Scientist: This site is mostly helical, with acidic and basic side chains lying among greasy ones. How does a nanobody cover the greasy parts without stranding a charge? The target is a helix-turn-helix transcriptional regulator from Psychrosphaera.

Target sequence: MMLLINPDHLSKREKEVYSHIIQGRSQKEIADKLYICIRTVKFHCGNIYQKLKVKNKIDLIKQINLMEQSDIKQIRIAESGPKFR

Starting nanobody: QVQLVETGGGLVQTGGSLRLSCKASGRTSYKFSTGWFRQAPGKERDFVAKIYWASGRTTYADSVKGRFTISRDNASNMVYLLMNNLKPEDTAVYYCAARSIFTTSSSGLEAYSYWGQGTQVTVSS

A model of the two together, with the target as the first chain:
């Protein structure tokens, strides 16, 4: 199972739509904020999901949550984080 | 490209409070988490707190738990650090830093690709 997503392949417009998706905005809200129609948002969402190899929004959010949990487990903070210098 | 600007630093007496602000600008598709770090003179840069943009989950260094609160405002692209009950040992330059979801390396401070200029916090006795 692929636990990490890599949005490097997203176009500039797809990255804009992606950022709204991960912030929890609906397709209608995204359409309003980007001044495009909902059909165009759905098209970008489909391309995003295909490029990131996720099935849908639910799967995307699941993968992001897994990445966050992995990051939390690797807490490299005050006691043991790497040092500058 | 992401730019981070810190504000809100200053001089405060022991027991006082300050709120630091971090304004992120530029591409938002790269935001994964934003954190606060601090560096006292002659010391290493240490983690203070971080928040994940998607979930809003937070983590804190043990030395600040219960006194500091990190929060975010998605509408304004702001991250805040509310610092209560400040102590002289909290004196440092405070930096905000952002981690992109694109980063695959997770080696401590190196995981943070974007850093602000820093803001001085001085806590007097």
């Amino acid at each position: 199972m692929m636990l990490l997503i890599n949005p490097d392949h997203l176009s500039k417009r797809e990255k804009e739509v992606y950022s709204h998706i991960i912030q929890g905005r609906s397709q209608k809200e995204i359409a309003d904020k980007l001044y495009i129609c909902i059909r165009t948002v759905k098209f970008h969402c489909g391309n995003i999901y295909q490029k990131l190899k996720v099935k849908n929004k639910i799967d995307l959010i699941k993968q992001i949550n897994l990445m966050e949990q992995s990051d939390i487990k690797q807490i490299r903070i005050a006691e043991s984080g790497p040092k500058f210098r | 490209q992401v730019q981070l600007v810190e504000t809100g630093g200053g001089l405060v007496q022991t027991g006082g409070s300050l709120r630091l602000s971090c304004k992120a600008s530029g591409r938002t598709s790269y935001k994964f988490s934003t954190g606060w770090f601090r560096q006292a003179p002659g010391k290493e840069r240490d983690f203070v707190a971080k928040i994940y943009w998607a979930s809003g989950r937070t983590t804190y260094a043990d030395s600040v738990k219960g006194r500091f609160t990190i929060s975010r405002d998605n509408a304004s692209n702001m991250v805040y650090l509310l610092m209560n009950n400040l102590k002289p040992e909290d004196t440092a330059v405070y930096y905000c830093a952002a981690r992109s979801i694109f980063t695959t390396s997770s080696s401590g401070l190196e995981a943070y690709s974007y850093w602000g200029q820093g803001t001085q916090v001085t806590v007097s006795s």

Colleague: The structures and binding effects here are all computed, not measured. Numbering runs sequentially along each chain, with no antibody scheme. Each round edits the baseline, the best design so far, and residues are the binder's unless called the target's.

Scientist: Start with Y52K and S106R. In CDR2, Y52 lies against target E68, D71 and I72 and hydrogen-bonds to D71. In CDR3, S106 hydrogen-bonds to target Q74. Which binds more tightly, variant or baseline?

Colleague: The baseline, by prediction. The variant has no reliable pose. Lysine might seem suited to an acidic patch, but it probably cannot replace the ring's broad surface. Either edit could be responsible.

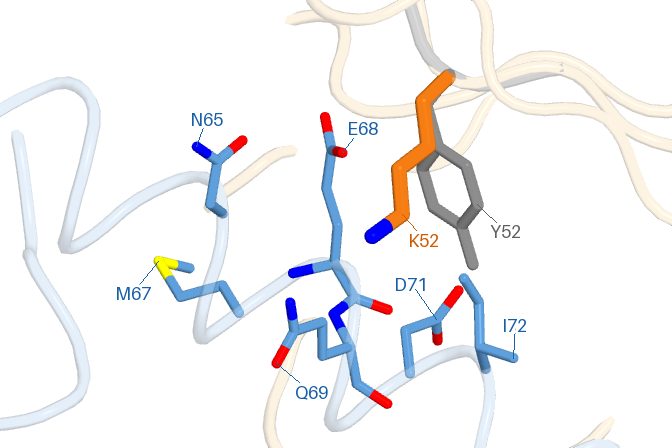
Y52K laid onto the earlier pose near target E68, D71 and I72, with the old side chain gray, the new one orange and target residues blue. The close-ups each come from a single predicted structure, whose polar contacts are dashed; only those that persist from model to model count as bonds in the text.

Scientist: Next, R57Y and S107F. R57 in CDR2 forms a salt bridge with target E68, while S107 in CDR3 has no lasting contact. Weaker or stronger?

Colleague: Weaker, as modelled, and the binder's placement becomes uncertain. Tyrosine cannot keep the charge pair, a plausible cost, though the added phenylalanine may contribute.

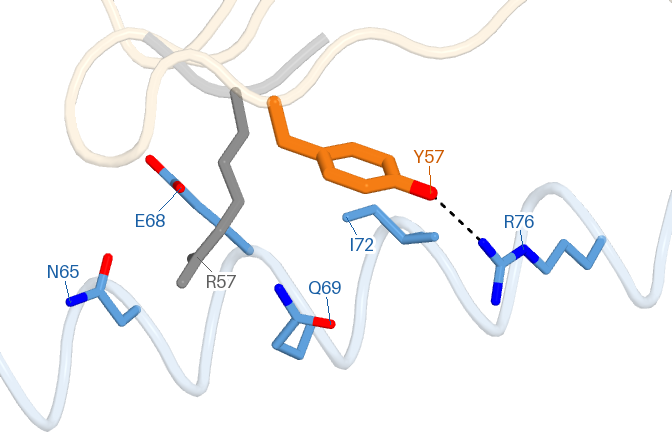
R57Y near target N65, E68 and I72.

Scientist: Y52P alone changes that tyrosine over target E68, D71 and I72. Tighter or looser binding?

Colleague: Predicted looser, with no dependable pose. Proline removes both ring and hydroxyl and constrains the backbone, so lost contacts and a distorted loop are both possible causes.

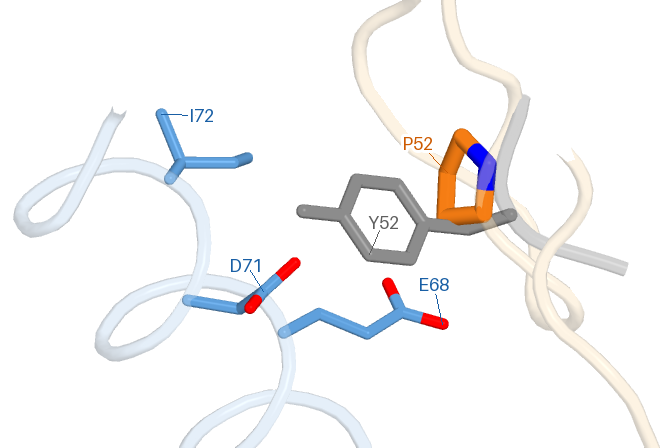
Y52P laid onto the earlier pose beside target E68, D71 and I72.

Scientist: Now K50W and S55K, both in CDR2. K50 forms a salt bridge with target D71, and S55 hydrogen-bonds to target E68. Is binding lower or higher?

Colleague: Lower in the prediction, which again settles on no trustworthy arrangement. Tryptophan gives up a charge pair, and lysine may be too long for serine's short link. Their effects cannot be separated here.

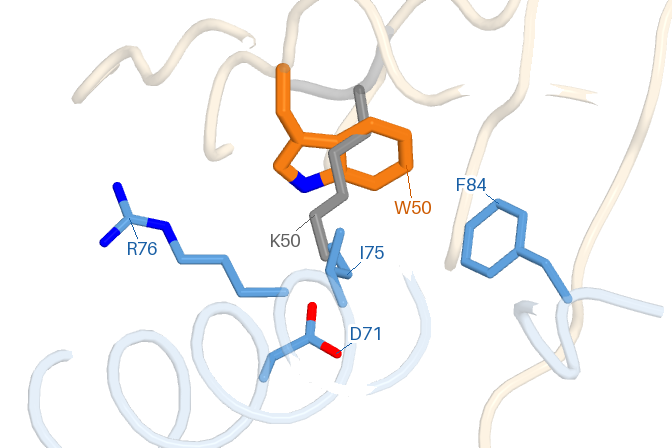
K50W near target D71, I75 and R76.

Scientist: Take K31A and T59I. K31 in CDR1 grazes target I22, and T59 in CDR2 grazes target I72. What happens to engagement?

Colleague: Stronger engagement is predicted, and both edits enter the baseline. The pose shifts, with A31 against target Y18 and I59 against target I72 and I75, although R27 now sits near the like-charged target K12. Isoleucine plausibly suits those greasy neighbours and alanine may allow a closer approach, but neither earns the credit alone.

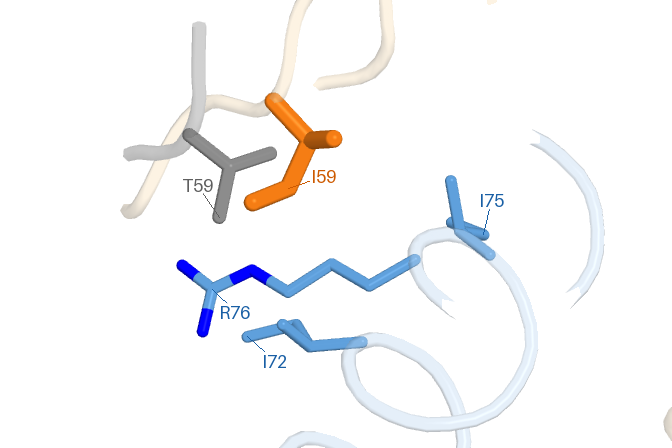
T59I beside target I72, I75 and R76.

Scientist: W53 in CDR2 only brushes target I22. Suppose I say W53V impairs recognition. True?

Colleague: Not true; predicted recognition holds steady, and the baseline stays. Valine brushes the same residue, and Y30 gains contact with target K15. The big ring apparently adds little.

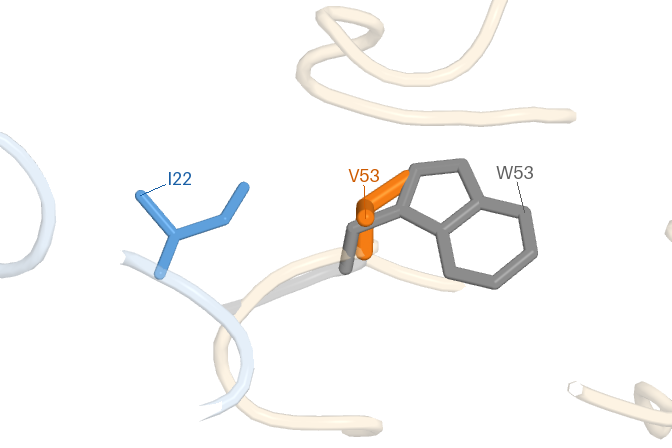
W53V beside target I22.

Scientist: L109E changes a CDR3 leucine that has no stable target contact in this baseline. Which binds more tightly?

Colleague: Neither; the predictions look equivalent, so the edit is dropped. Glutamate finds no partner either, which may explain the tolerance. The pose moves, bringing Y30 onto target K15 and Y18, without net benefit.

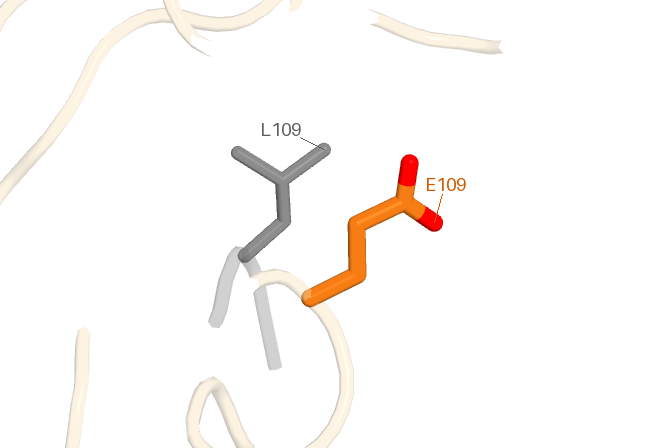
L109E, with no target residue close enough to draw.

Scientist: How about R27K with S106R? R27 in CDR1 rests against target K12, positive beside positive, and S106 now just skims target D71 and Q74. Weaker or stronger?

Colleague: Neither, as computed, and the baseline stands. K27 forms a salt bridge with target E16, while R106 holds no steady contact. An exposed salt bridge may barely repay the cost of shedding water. Tolerance of S106R here also hints that Y52K was the trouble earlier, though the baseline differs.

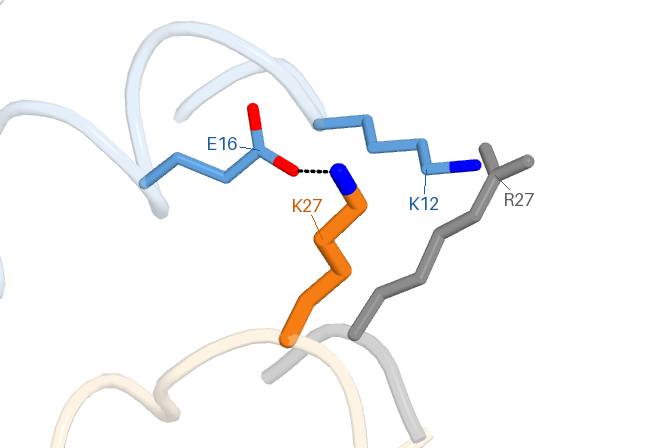
R27K near target K12 and E16.

Scientist: Then A31L and I59T. A31 touches target Y18, and I59 lies against target I72 and I75. Tighter or looser?

Colleague: Looser, by prediction. L31 keeps no regular contact, and T59 only grazes the two isoleucines. That fits a preference for a small residue at 31 and a greasy one at 59, but again they change together.

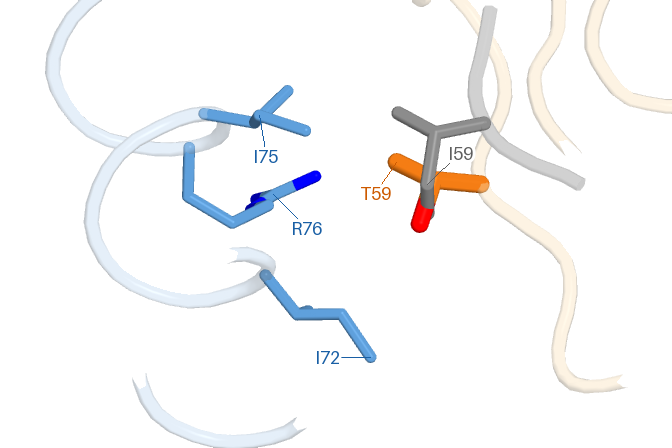
I59T beside target I72, I75 and R76.

Scientist: I101 in CDR3 sits against target Y18 and M67. Is binding lower or higher after I101K?

Colleague: Essentially the same in the model, so isoleucine stays. K101 has no lasting contact and F102 leaves target L10, but the binder shifts and Y30 settles against target K15, Y18 and S19. That new packing may offset the loss.

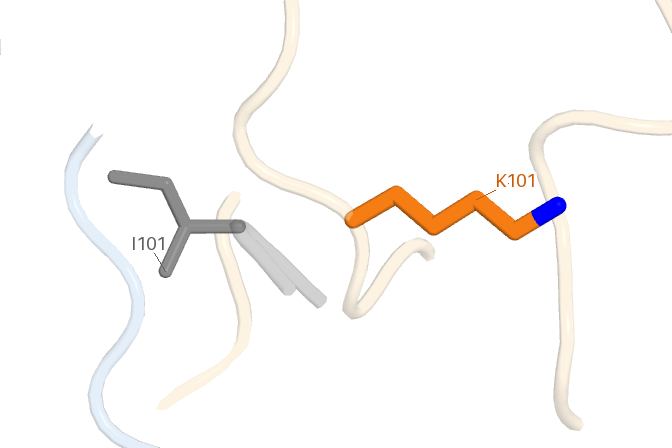
I101K, with the old binder laid onto the new pose and no target residue close enough to draw.

Scientist: Now W53V together with T58I. W53 still brushes target I22, and T58, also in CDR2, has no steady contact. What do you expect for engagement?

Colleague: Stronger predicted engagement, and both are carried forward. V53 still just brushes target I22, and I58 holds no contact. Elsewhere Y30 meets target K15, the D62 backbone hydrogen-bonds to target E79, and R27 leaves target K12. Since W53V alone is neutral, T58I or the combination seems responsible, presumably indirectly.

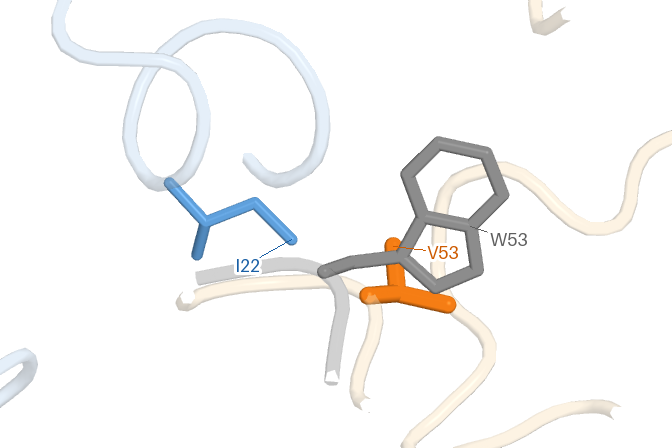
W53V next to target I22.

Scientist: Consider Y52V with I59T. Y52 covers target E68, D71 and I72, hydrogen-bonding to D71, and I59 contacts target I72 and I75. These edits would impair recognition: true?

Colleague: True, and the predicted loss is large, with no credible pose. Both side chains shrink, which likely strips packing from around target I72, and valine cannot supply the hydrogen bond.

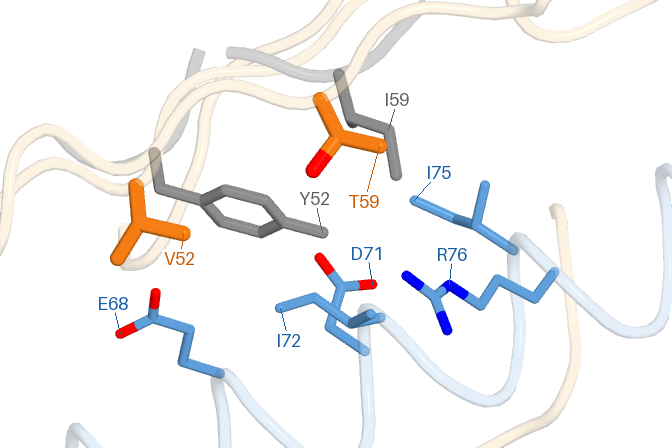
Y52V and I59T near target E68, D71, I72 and I75.

Scientist: S33N changes a CDR1 serine with no persistent target contact. Which binds more tightly, variant or baseline?

Colleague: The variant is predicted to, and it becomes the baseline. N33 has no persistent contact either, but the pose shifts. The A31 backbone hydrogen-bonds to target S19, R57 gains a salt bridge with target E68, and I101 reaches target I22, while F32 leaves target M67, E68 and D71. Asparagine may reshape the loop; its own contacts do not explain the gain.

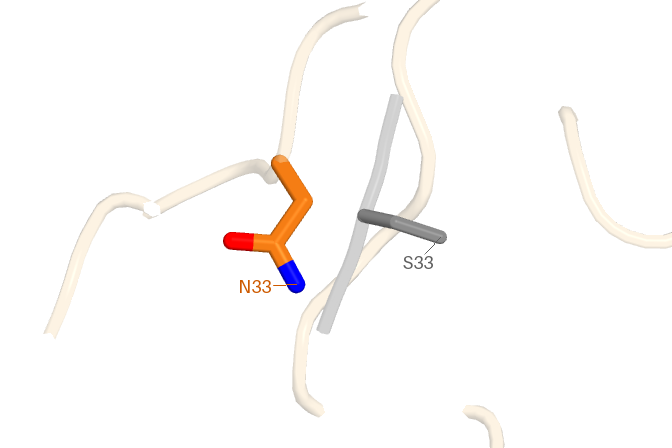
S33N, with no target residue near enough to draw.

Scientist: Next, Y52H and S55F. Y52 keeps its packing and its hydrogen bond to target D71, and S55 hydrogen-bonds to target E68. Weaker or stronger?

Colleague: Much weaker, as modelled. H52 touches and hydrogen-bonds to target E68 but loses D71 and I72, while F55 lies against target I61. R57 also slips off target I72, and I59 off target I75 and R76. CDR2 seems to lose its seat on the helix, and new CDR3 contacts do not compensate.

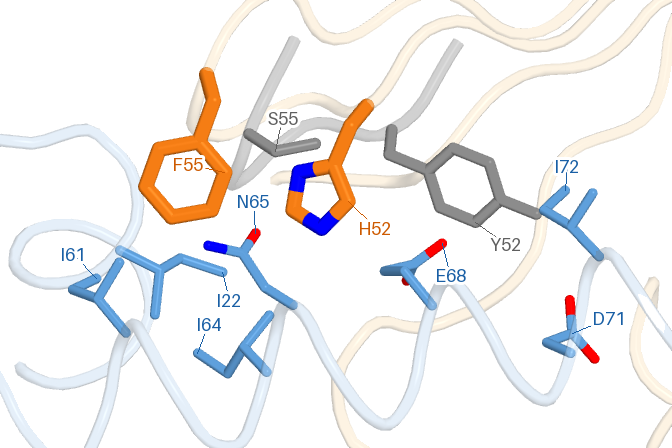
Y52H and S55F near target I61, E68, D71 and I72.

Scientist: And S55K alone, at that serine bonded to target E68? Tighter or looser?

Colleague: Predicted looser. Despite its charge, K55 does not pair with target E68; it packs against and hydrogen-bonds to target N65. The A31 backbone also loses its bond to target S19. Reach probably matters more than charge here, with serine's short hydroxyl the better fit.

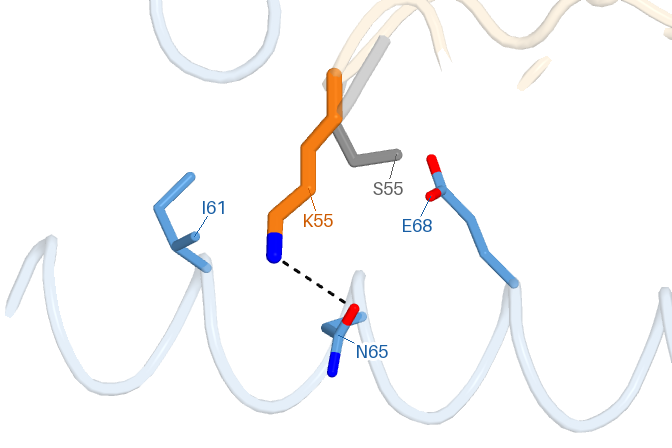
S55K near target I61, N65 and E68.

Scientist: Take K50V and I59D. K50 pairs with target D71, and I59 lies across target I72, I75 and R76. Is binding lower or higher?

Colleague: Far lower, by prediction. V50 has no steady contact. D59 still touches target I72 and forms a salt bridge with target R76, but loses I75. The new charge pair probably cannot repay both losing the old one and putting a carboxylate against a greasy surface.

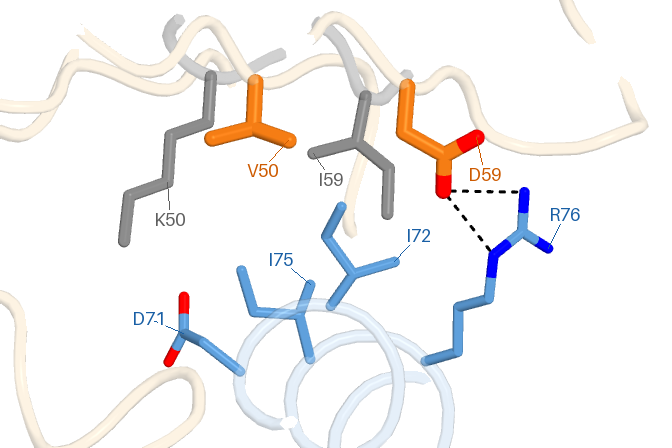
K50V and I59D near target D71, I72, I75 and R76.

Scientist: Which design comes out best overall?

Colleague: The one carrying K31A, S33N, W53V, T58I and T59I. It is predicted to bind far better than the start, with moderate confidence in the modelled interface.

Its sequence: QVQLVETGGGLVQTGGSLRLSCKASGRTSYAFNTGWFRQAPGKERDFVAKIYVASGRIIYADSVKGRFTISRDNASNMVYLLMNNLKPEDTAVYYCAARSIFTTSSSGLEAYSYWGQGTQVTVSS

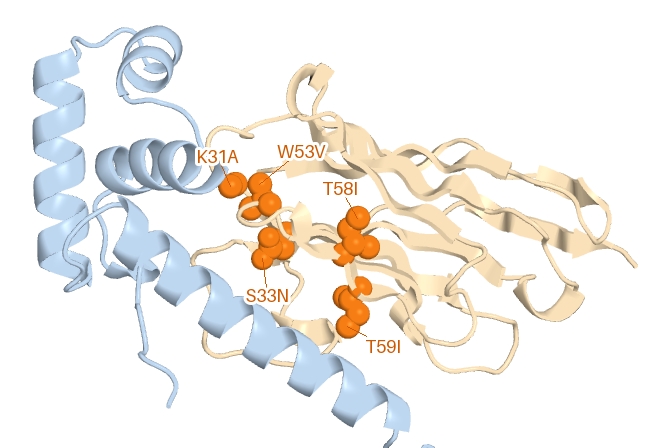
The whole final complex, with the target pale blue, the binder pale orange and side chains that differ from the start as orange spheres.

Scientist: So what does this target want from a binder?

Colleague: The predictions favor a close fit to the target helix carrying E68, D71, I72 and I75. Tyrosine at binder position 52 provides both a broad ring and a hydrogen bond, and every variant replacing it fares worse. Around it, K50 and R99 pair with target D71, while R57 and the short, polar S55 meet target E68. Position 59 appears to want a hydrophobic side chain over target I72 and I75. Support for K50, R57 and I59 comes from paired edits, and R99 is untested.

On the target's neighbouring face, around K15, Y18, S19 and I22, the models favor a small residue at binder position 31, with Y30, I101 and F102 supplying packing, though 101 tolerates lysine in an earlier pose. N33 and probably I58 help without steady target contact. The predictions argue against long or bulky residues at 55, polar ones at 59, and giving up established contacts for a new salt bridge.